# A minibinder against a Sphingomonadaceae aldehyde-activating protein

The starting design is a helical minibinder of 64 residues that rests its first and fourth helices on an aldehyde-activating protein from Sphingomonadaceae. All structures and outcomes here come from computation, not from laboratory measurement.

Target sequence: MDTFEARCPCGSVTLQLEGEPLGQVFCHCDDCQNAHGAAYVPRAIYPVGSVTVAAGATSSWVNRVRTMIICSACGSHLYGEIDGTPFRGVNAGLFPPGKFKPRAHIHTRYAVAPVVDDLPHYRDIPSEHGGTGELIGW

Starting binder: QKYTEKENIKRMRKELKKKHKLKPELYSKSIKALVKAVLEDDDEAFDDLLKNEEVLQFVFFYLQ

Co-folded model of the target and the binder:
């Protein structure tokens, strides 16, 4: 079982990540754009038990049905969860180099601008996660 | 804020309904059933479908 650590920018919170993520994506949805102040965000989705707050204090707030967990000291976004589902969507911007391996862009119907790369750009979500798999042509 | 399980099920279903971009003809059998539960405001059917892994992943990824 592979493990690694990710830290918030101020160093107060350490996350331990264990095992293979279920998905690694750039999310363009409007909630991600608004909550993170970004055009899109890197997100690694894990089972709940694969994400541990090993050190530091966290706070939370609720954005619609998603609970956002942040560092209490610097406010950095750590992960989000949806109560009733067994997953955590971790802010992969905190990952050491080489640990985040994005597979796709999702929710690109909300994209603020086209992104040109070799990844698939799904209008909503890919089939392997229950979506239609519809791709977007900018 | 804490929600009971029943309240949380209703919250998730209502958020999925708000998305308006559901495409029932294009989804797998399990997701079609979920979409039907969403469009019919059927909390019991919705909750029962959350036992299915594909449904759980769909809900999580769709509500990002």
């Amino acid at each position: 079982m592979d493990t690694f650590e990710a830290r918030c920018p101020c160093g107060s919170v350490t996350l331990q990540l264990e095992g293979e993520p279920l998905g690694q994506v750039f999310c363009h949805c409007d909630d991600c754009q608004n909550a993170h102040g970004a055009a899109y965000v890197p997100r690694a989705i894990y089972p709940v038990g694969s994400v541990t707050v090993a050190a530091g204090a966290t706070s939370s707030w609720v954005n619609r049905v998603r609970t956002m967990i942040i560092c209490s000291a610097c406010g950095s976004h750590l992960y989000g969860e949806i109560d009733g589902t067994p997953f955590r969507g971790v802010n992969a911007g905190l990952f050491p180099p080489g640990k985040f391996k994005p597979r796709a862009h999702i929710h690109t119907r909300y994209a603020v601008a086209p992104v040109v790369d070799d990844l698939p750009h799904y209008r909503d979500i890919p089939s392997e996660h229950g979506g239609t798999g519809e791709l977007i042509g900018w | 804020q804490k929600y009971t399980e029943k309240e949380n099920i209703k919250r998730m279903r209502k958020e999925l309904k708000k998305k308006h971009k559901l495409k029932p003809e294009l989804y797998s059998k399990s997701i079609k059933a979920l979409v039907k539960a969403v469009l019919e405001d059927d909390d019991e059917a919705f909750d029962d479908l959350l036992k299915n892994e594909e449904v759980l992943q769909f809900v999580f990824f769709y509500l990002q």

The binder's helix 4 lays aromatic side chains on the target around Ile45, Phe87 and Ile125, while helix 1 passes target Arg64, Val65 and Asp83. Each variant is made from, and compared with, the working design, meaning the best so far. Substituted residues are always the binder's, and the partners they touch are the target's.

## Helix 4 and helix 1

Binder Phe58 packs against Ile125, Gly130 and Gly131 and makes a backbone hydrogen bond with His129. Does F58I gain or lose predicted affinity? It loses affinity. Ile58 reaches only Gly130, which suggests that a branched side chain cannot cover this glycine-rich loop as a flat ring does.

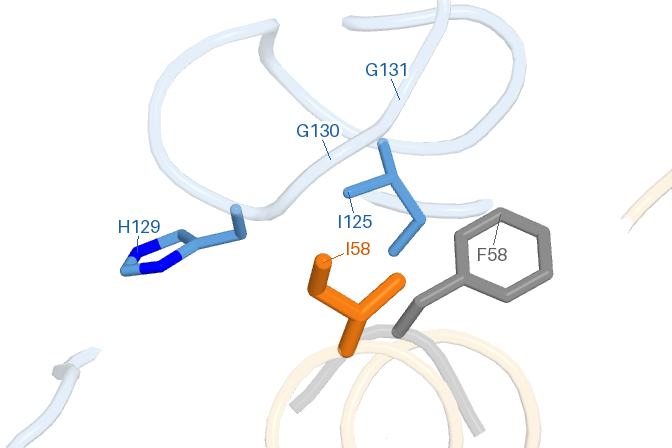
F58I beside Ile125, His129, Gly130 and Gly131, with the old side chain gray, the new one orange and target residues blue. Dashes in these pictures mark polar contacts in a single prediction; the discussion ignores those that don't recur across predictions.

Binder Glu15 lies against Arg64 and Val65, Lys19 grazes Asp30 and Tyr110, Leu56 covers Thr85, Pro86 and Phe87, and Gln64 hydrogen-bonds to Arg43 and Arg66. Should we expect E15Q/K19L/L56D/Q64S to be beneficial, detrimental or neutral? Strongly detrimental. The variant cannot be placed reliably on the target, and no one substitution can be blamed.

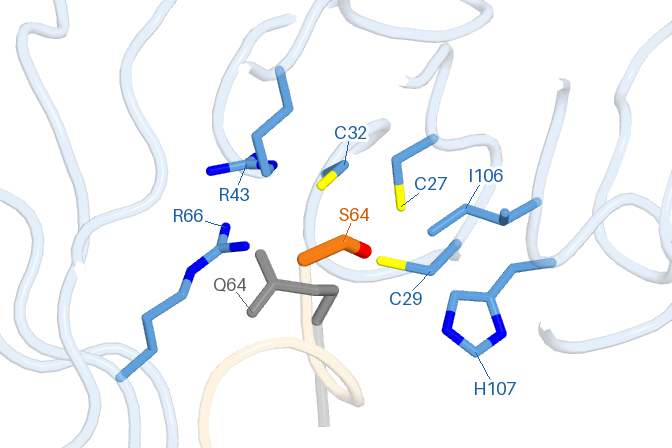
Q64S, laid onto the earlier design's pose, near target Cys27, Arg43 and Arg66.

Take binder Lys19 alone, with its faint touch on Asp30 and Tyr110. Is K19R predicted to bind less or more avidly? More avidly. Arg19 forms a salt bridge with Asp31, probably helped by its longer reach, and this apparently outweighs the nearby positive charge of target Arg64. K19R enters the working design.

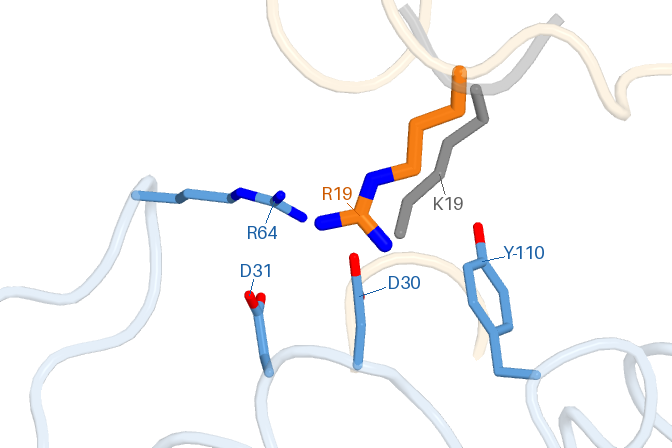
K19R with target Asp30, Asp31, Arg64 and Tyr110.

Binder Phe61 packs on Ile45, Ile125 and His129, and its backbone hydrogen-bonds to His107. What does F61H do to the modelled strength of the complex? It weakens it greatly. No dependable pose emerges, perhaps because a smaller, polar ring suits the two target isoleucines poorly.

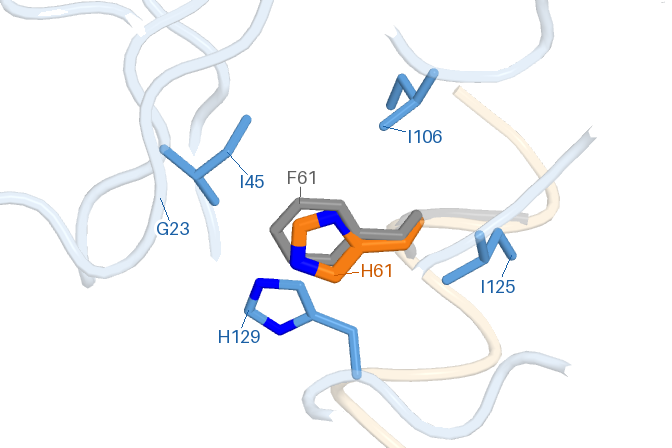
F61H among target Ile45, Ile106, Ile125 and His129.

Binder Glu15 now has a salt bridge with Arg64, besides packing on it and on Val65. Does E15D give better predicted affinity? No, poorer. Asp15 keeps the salt bridge and the Val65 contact but stops packing on Arg64, so length seems to matter as well as charge.

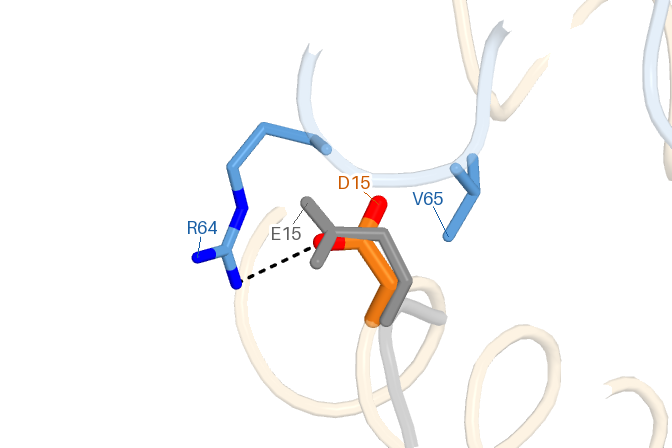
E15D beside target Arg64 and Val65.

Further along the same face of helix 1, Met12 rests on Ile82. Will M12Y gain or lose affinity in the prediction? It loses. Tyr12 still touches Ile82 and adds a hydrogen bond to the Asp83 backbone, so the contacts do not explain the loss.

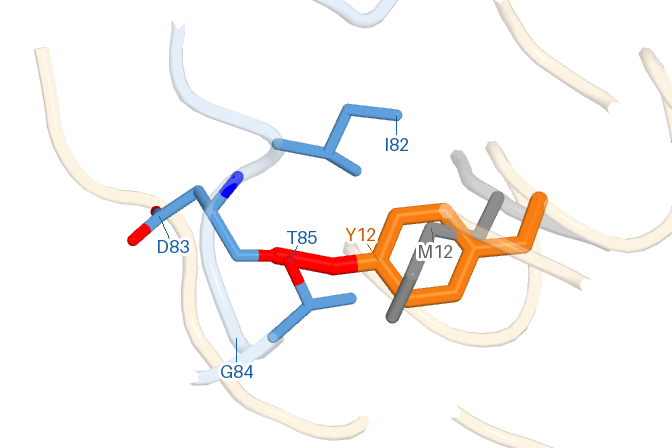
M12Y with target Ile82, Asp83, Gly84 and Thr85.

Back on helix 4, Tyr62 leans on Ile125. Is the computed effect of Y62S beneficial, detrimental or neutral? Beneficial. Ser62 only brushes His107 and Ile125, but binder Arg19 gains a salt bridge with Asp30 and a backbone hydrogen bond to Arg109, and binder Asn8 bonds to the Asp83 backbone. Removing the ring may let the whole binder settle better. Y62S is carried forward.

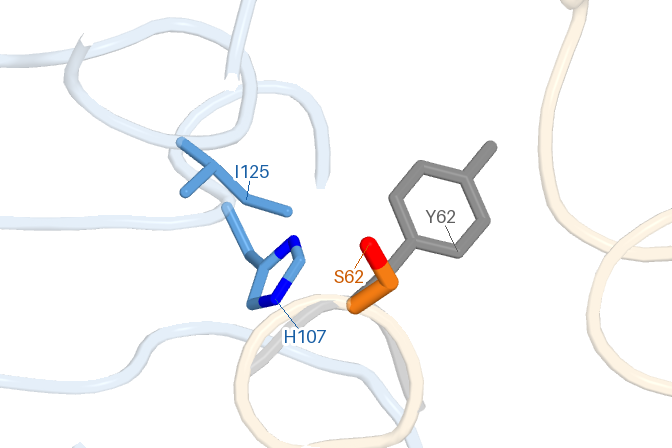
Y62S beside target His107 and Ile125.

## The loop after helix 1 and its surroundings

Binder Glu15 pairs with Arg64, His20 hydrogen-bonds to Arg109, Leu26 touches Thr132, and Phe60 packs among Ile45, Ile82, Phe87, Arg88 and Gly89. Would E15D/H20N/L26I/F60E be expected to bind less or more avidly? Far less avidly. Asp15 and Ile26 keep their partners, Asn20 hardly reaches Arg109, and Glu60 trades much of the ring's packing for salt bridges with Arg43 and Arg66. A charge in that largely nonpolar site is a plausible cost, though the other substitutions may contribute.

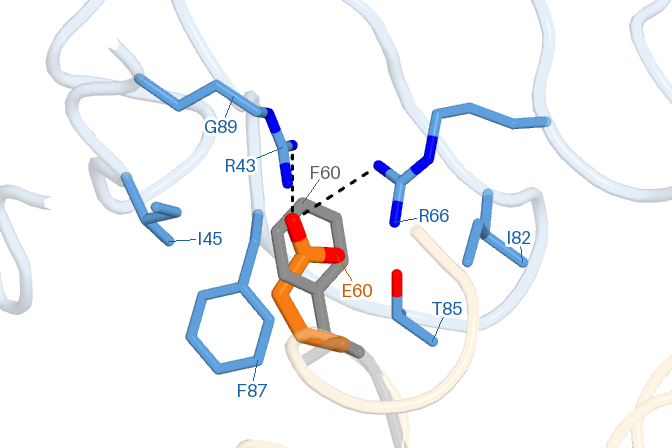
F60E with target Arg43, Ile45, Arg66, Ile82 and Phe87.

Binder Leu26 has Thr132 as its partner. What does L26E do to the predicted strength of the complex? Nothing notable. Glu26 touches the same threonine, suggesting that this position need not be hydrophobic. The working design keeps leucine.

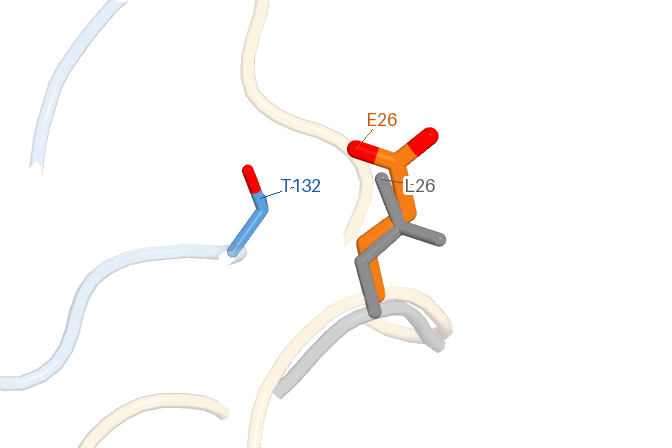
L26E next to target Thr132.

In the same loop, His20 hydrogen-bonds to Arg109. Does H20A improve the modelled affinity? No, it lowers it. Ala20 makes only glancing contact with Arg109, and the missing hydrogen bond is the likely reason.

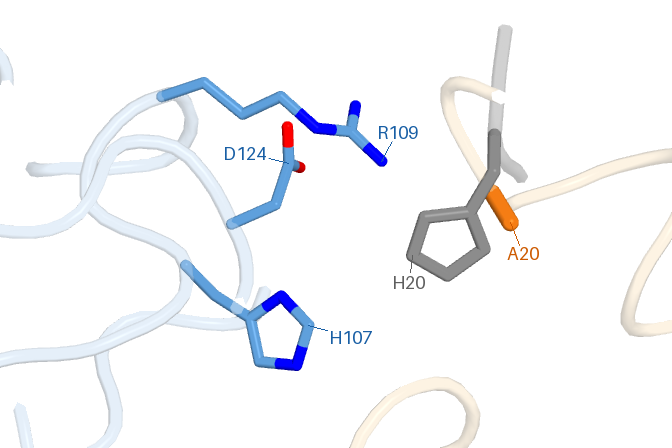
H20A near target His107, Arg109 and Asp124.

## The Asp83 loop and the binder's C-terminus

Binder Leu56 lies across Thr85, Pro86 and Phe87. Does predicted affinity rise or fall with L56F? It falls sharply. Phe56 touches the same residues, while binder Asn8 loses its hydrogen bond to Asp83. The ring may be too bulky here, although the contacts hardly account for so large a drop.

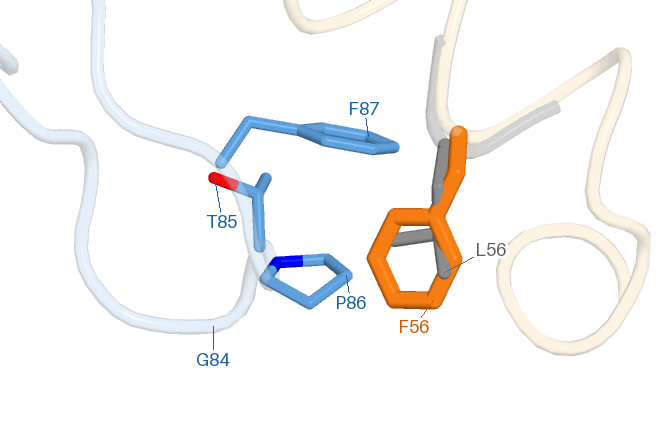
L56F against target Gly84, Thr85, Pro86 and Phe87.

Binder Asn8 packs on Asp83 and hydrogen-bonds to its backbone. Would you expect N8R to help, harm or make no difference? The prediction is harm. Arg8 keeps both contacts and adds a salt bridge with Asp83, but binder Arg11 lets go of Arg64 and Val65, and binder Met12 of Ile82. Accommodating the large guanidinium group may unsettle helix 1.

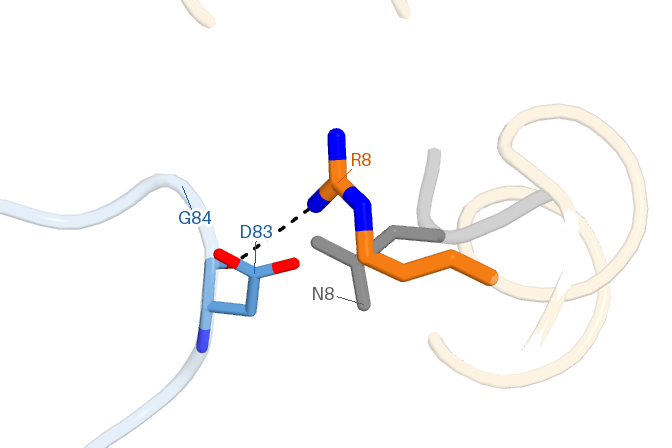
N8R beside target Asp83 and Gly84.

The binder's terminal Gln64 hydrogen-bonds to Arg43 and Arg66. Is Q64N modelled as binding less or more avidly? Much less avidly. Asn64 still bonds to both arginines and packs on Arg66 and Ile82, while binder Leu63 loses Ile82. The polar group may sit awkwardly on a shorter stalk, but the contacts give no clear explanation.

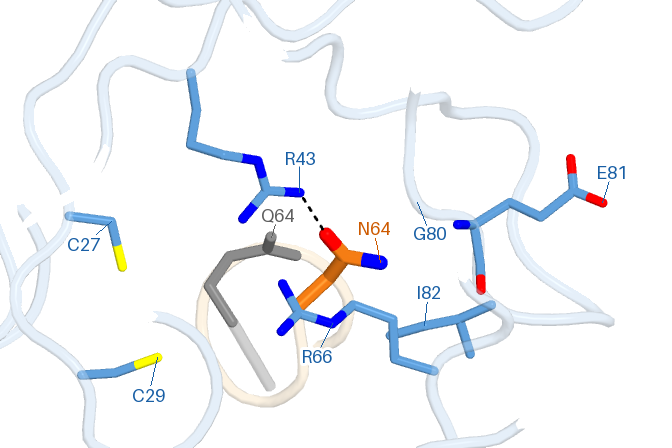
Q64N among target Cys27, Arg43, Arg66 and Ile82.

Next door, Leu63 packs on Val65 and Ile82. How does L63V affect the computed strength of the complex? It weakens it greatly. Val63 retains both partners, so the cause is not evident from the contacts. Valine may fill the space less well, and it is generally a poorer helix former.

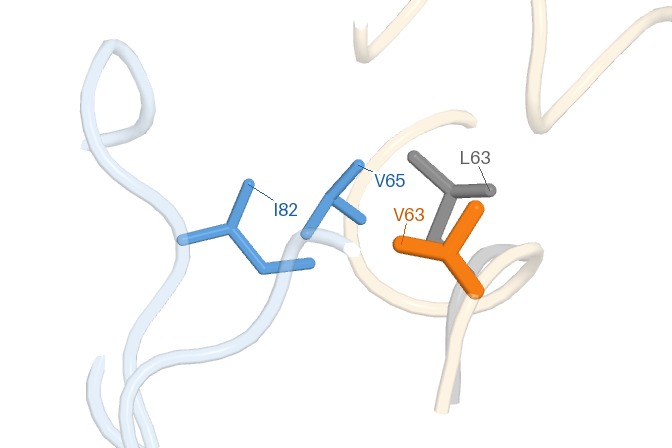
L63V with target Val65 and Ile82.

Return to binder Asn8, bonded to the backbone of Asp83. Does N8E bring better predicted affinity? No, far poorer. Glu8 loses the hydrogen bond and sets its negative charge beside the aspartate's, which probably causes repulsion.

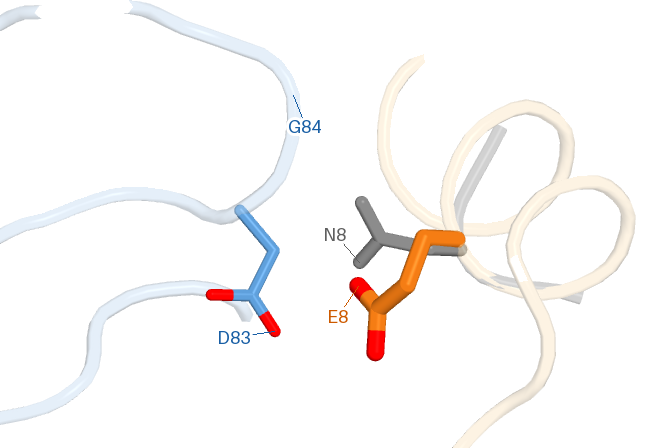
N8E beside target Asp83 and Gly84.

## Along the two contact helices

Binder Arg11 bonds to the Arg64 backbone and packs on Val65, His20 bonds to Arg109, Gln57 touches Phe87 and bonds to His129, and Leu63 meets Val65 and Ile82. Does R11E/H20I/Q57R/L63N gain or lose modelled affinity? It loses a great deal. Arg57 and Asn63 keep their partners, but Glu11 only skims Val65 and Ile20 finds no lasting contact. Those lost contacts, or a polar Asn63 against nonpolar neighbours, could be responsible, and this variant cannot separate them.

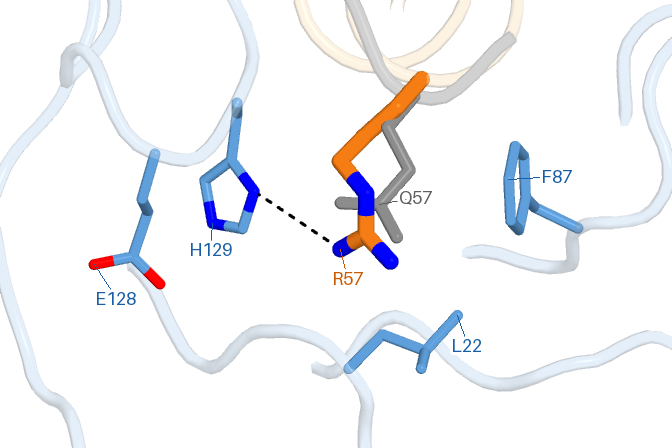
Q57R with target Leu22, Phe87, Glu128 and His129.

Consider binder Phe60 by itself, among Ile45, Ile82, Phe87, Arg88 and Gly89. Is F60I predicted to be beneficial, detrimental or neutral? Detrimental. Ile60 touches only Thr85 and Phe87. Being hydrophobic is apparently not enough without the ring's reach.

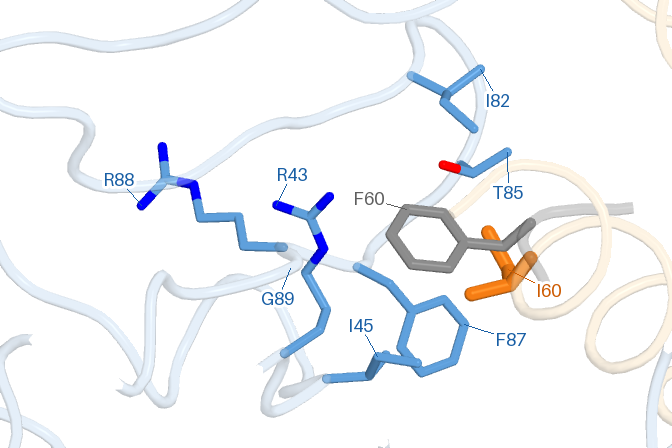
F60I among target Ile45, Ile82, Thr85, Phe87, Arg88 and Gly89.

Binder Phe58 still spans Ile125, Gly130 and Gly131. Should F58L bind less or more avidly in the prediction? Far less avidly. Leu58 keeps Ile125 and Gly130 and makes a backbone hydrogen bond with His129, but misses Gly131, while binder Ile31 loses Gly130. As with isoleucine, the loop seems to want a flat ring.

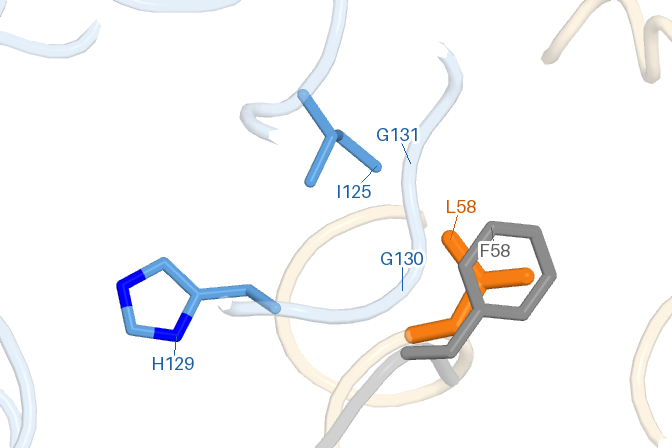
F58L beside target Ile125, His129, Gly130 and Gly131.

Binder Asn8 bonds to Asp83, Arg11 meets Arg64 and Val65, Leu56 covers Thr85 through Phe87, and Gln64 bonds to Arg43 and Arg66. What does N8K/R11I/L56Q/Q64L do to the predicted strength of the complex? It strengthens it. Lys8 forms a salt bridge with Asp83 and touches Val65, Ile11 packs on Arg64 and Val65, and Gln56 keeps the leucine's partners. Leu64 exchanges hydrogen bonds for packing on Cys27, Arg43 and Ile45. Added nonpolar contact and charge pairing may both help, but none of these substitutions is tested alone. All four are kept.

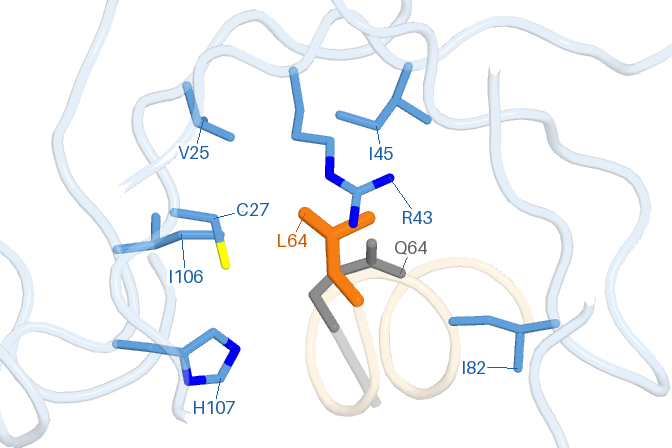
Q64L among target Val25, Cys27, Arg43, Ile45 and Ile106.

## What the target wants

The best design overall carries N8K/R11I/K19R/L56Q/Y62S/Q64L. It is predicted to bind far better than the starting design, with a confidently modelled interface.

Final binder: QKYTEKEKIKIMRKELKKRHKLKPELYSKSIKALVKAVLEDDDEAFDDLLKNEEVQQFVFFSLL

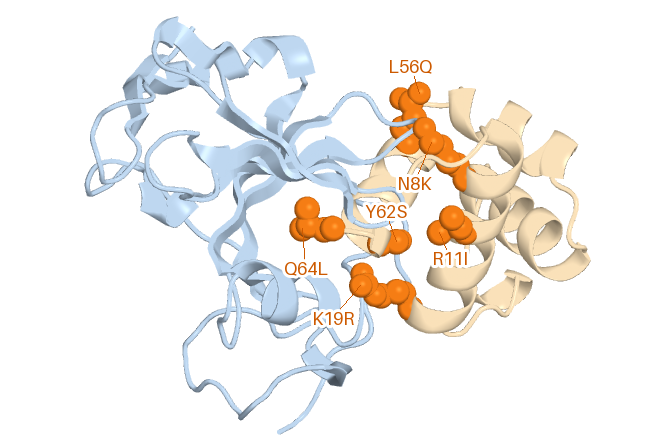
The whole final complex, with the target pale blue, the binder pale orange and side chains that differ from the start as orange spheres.

The predictions favor three phenylalanines on the binder's helix 4: Phe58 over the target's Gly130 loop, Phe60 between target Ile45, Ile82 and Phe87, and Phe61 against target Ile45 and Ile125. Beside them, they favor leucine at binder position 63 and a small serine at 62.

On helix 1, they favor Arg19 facing target Asp30 and Asp31, the full length of Glu15 facing target Arg64, and methionine over tyrosine at 12. In the following loop, binder His20 is preferred to alanine, while position 26 accepts leucine or glutamate. Binder Lys8, Ile11, Gln56 and Leu64 are supported only as a set.

The predictions argue against replacing the three rings with smaller or polar side chains, putting an acid opposite target Asp83, placing a ring at binder position 56, or using asparagine at 64. They also warn against trusting a new hydrogen bond or salt bridge by itself, since binder Tyr12 and Arg8 each add one and still lower the predicted affinity.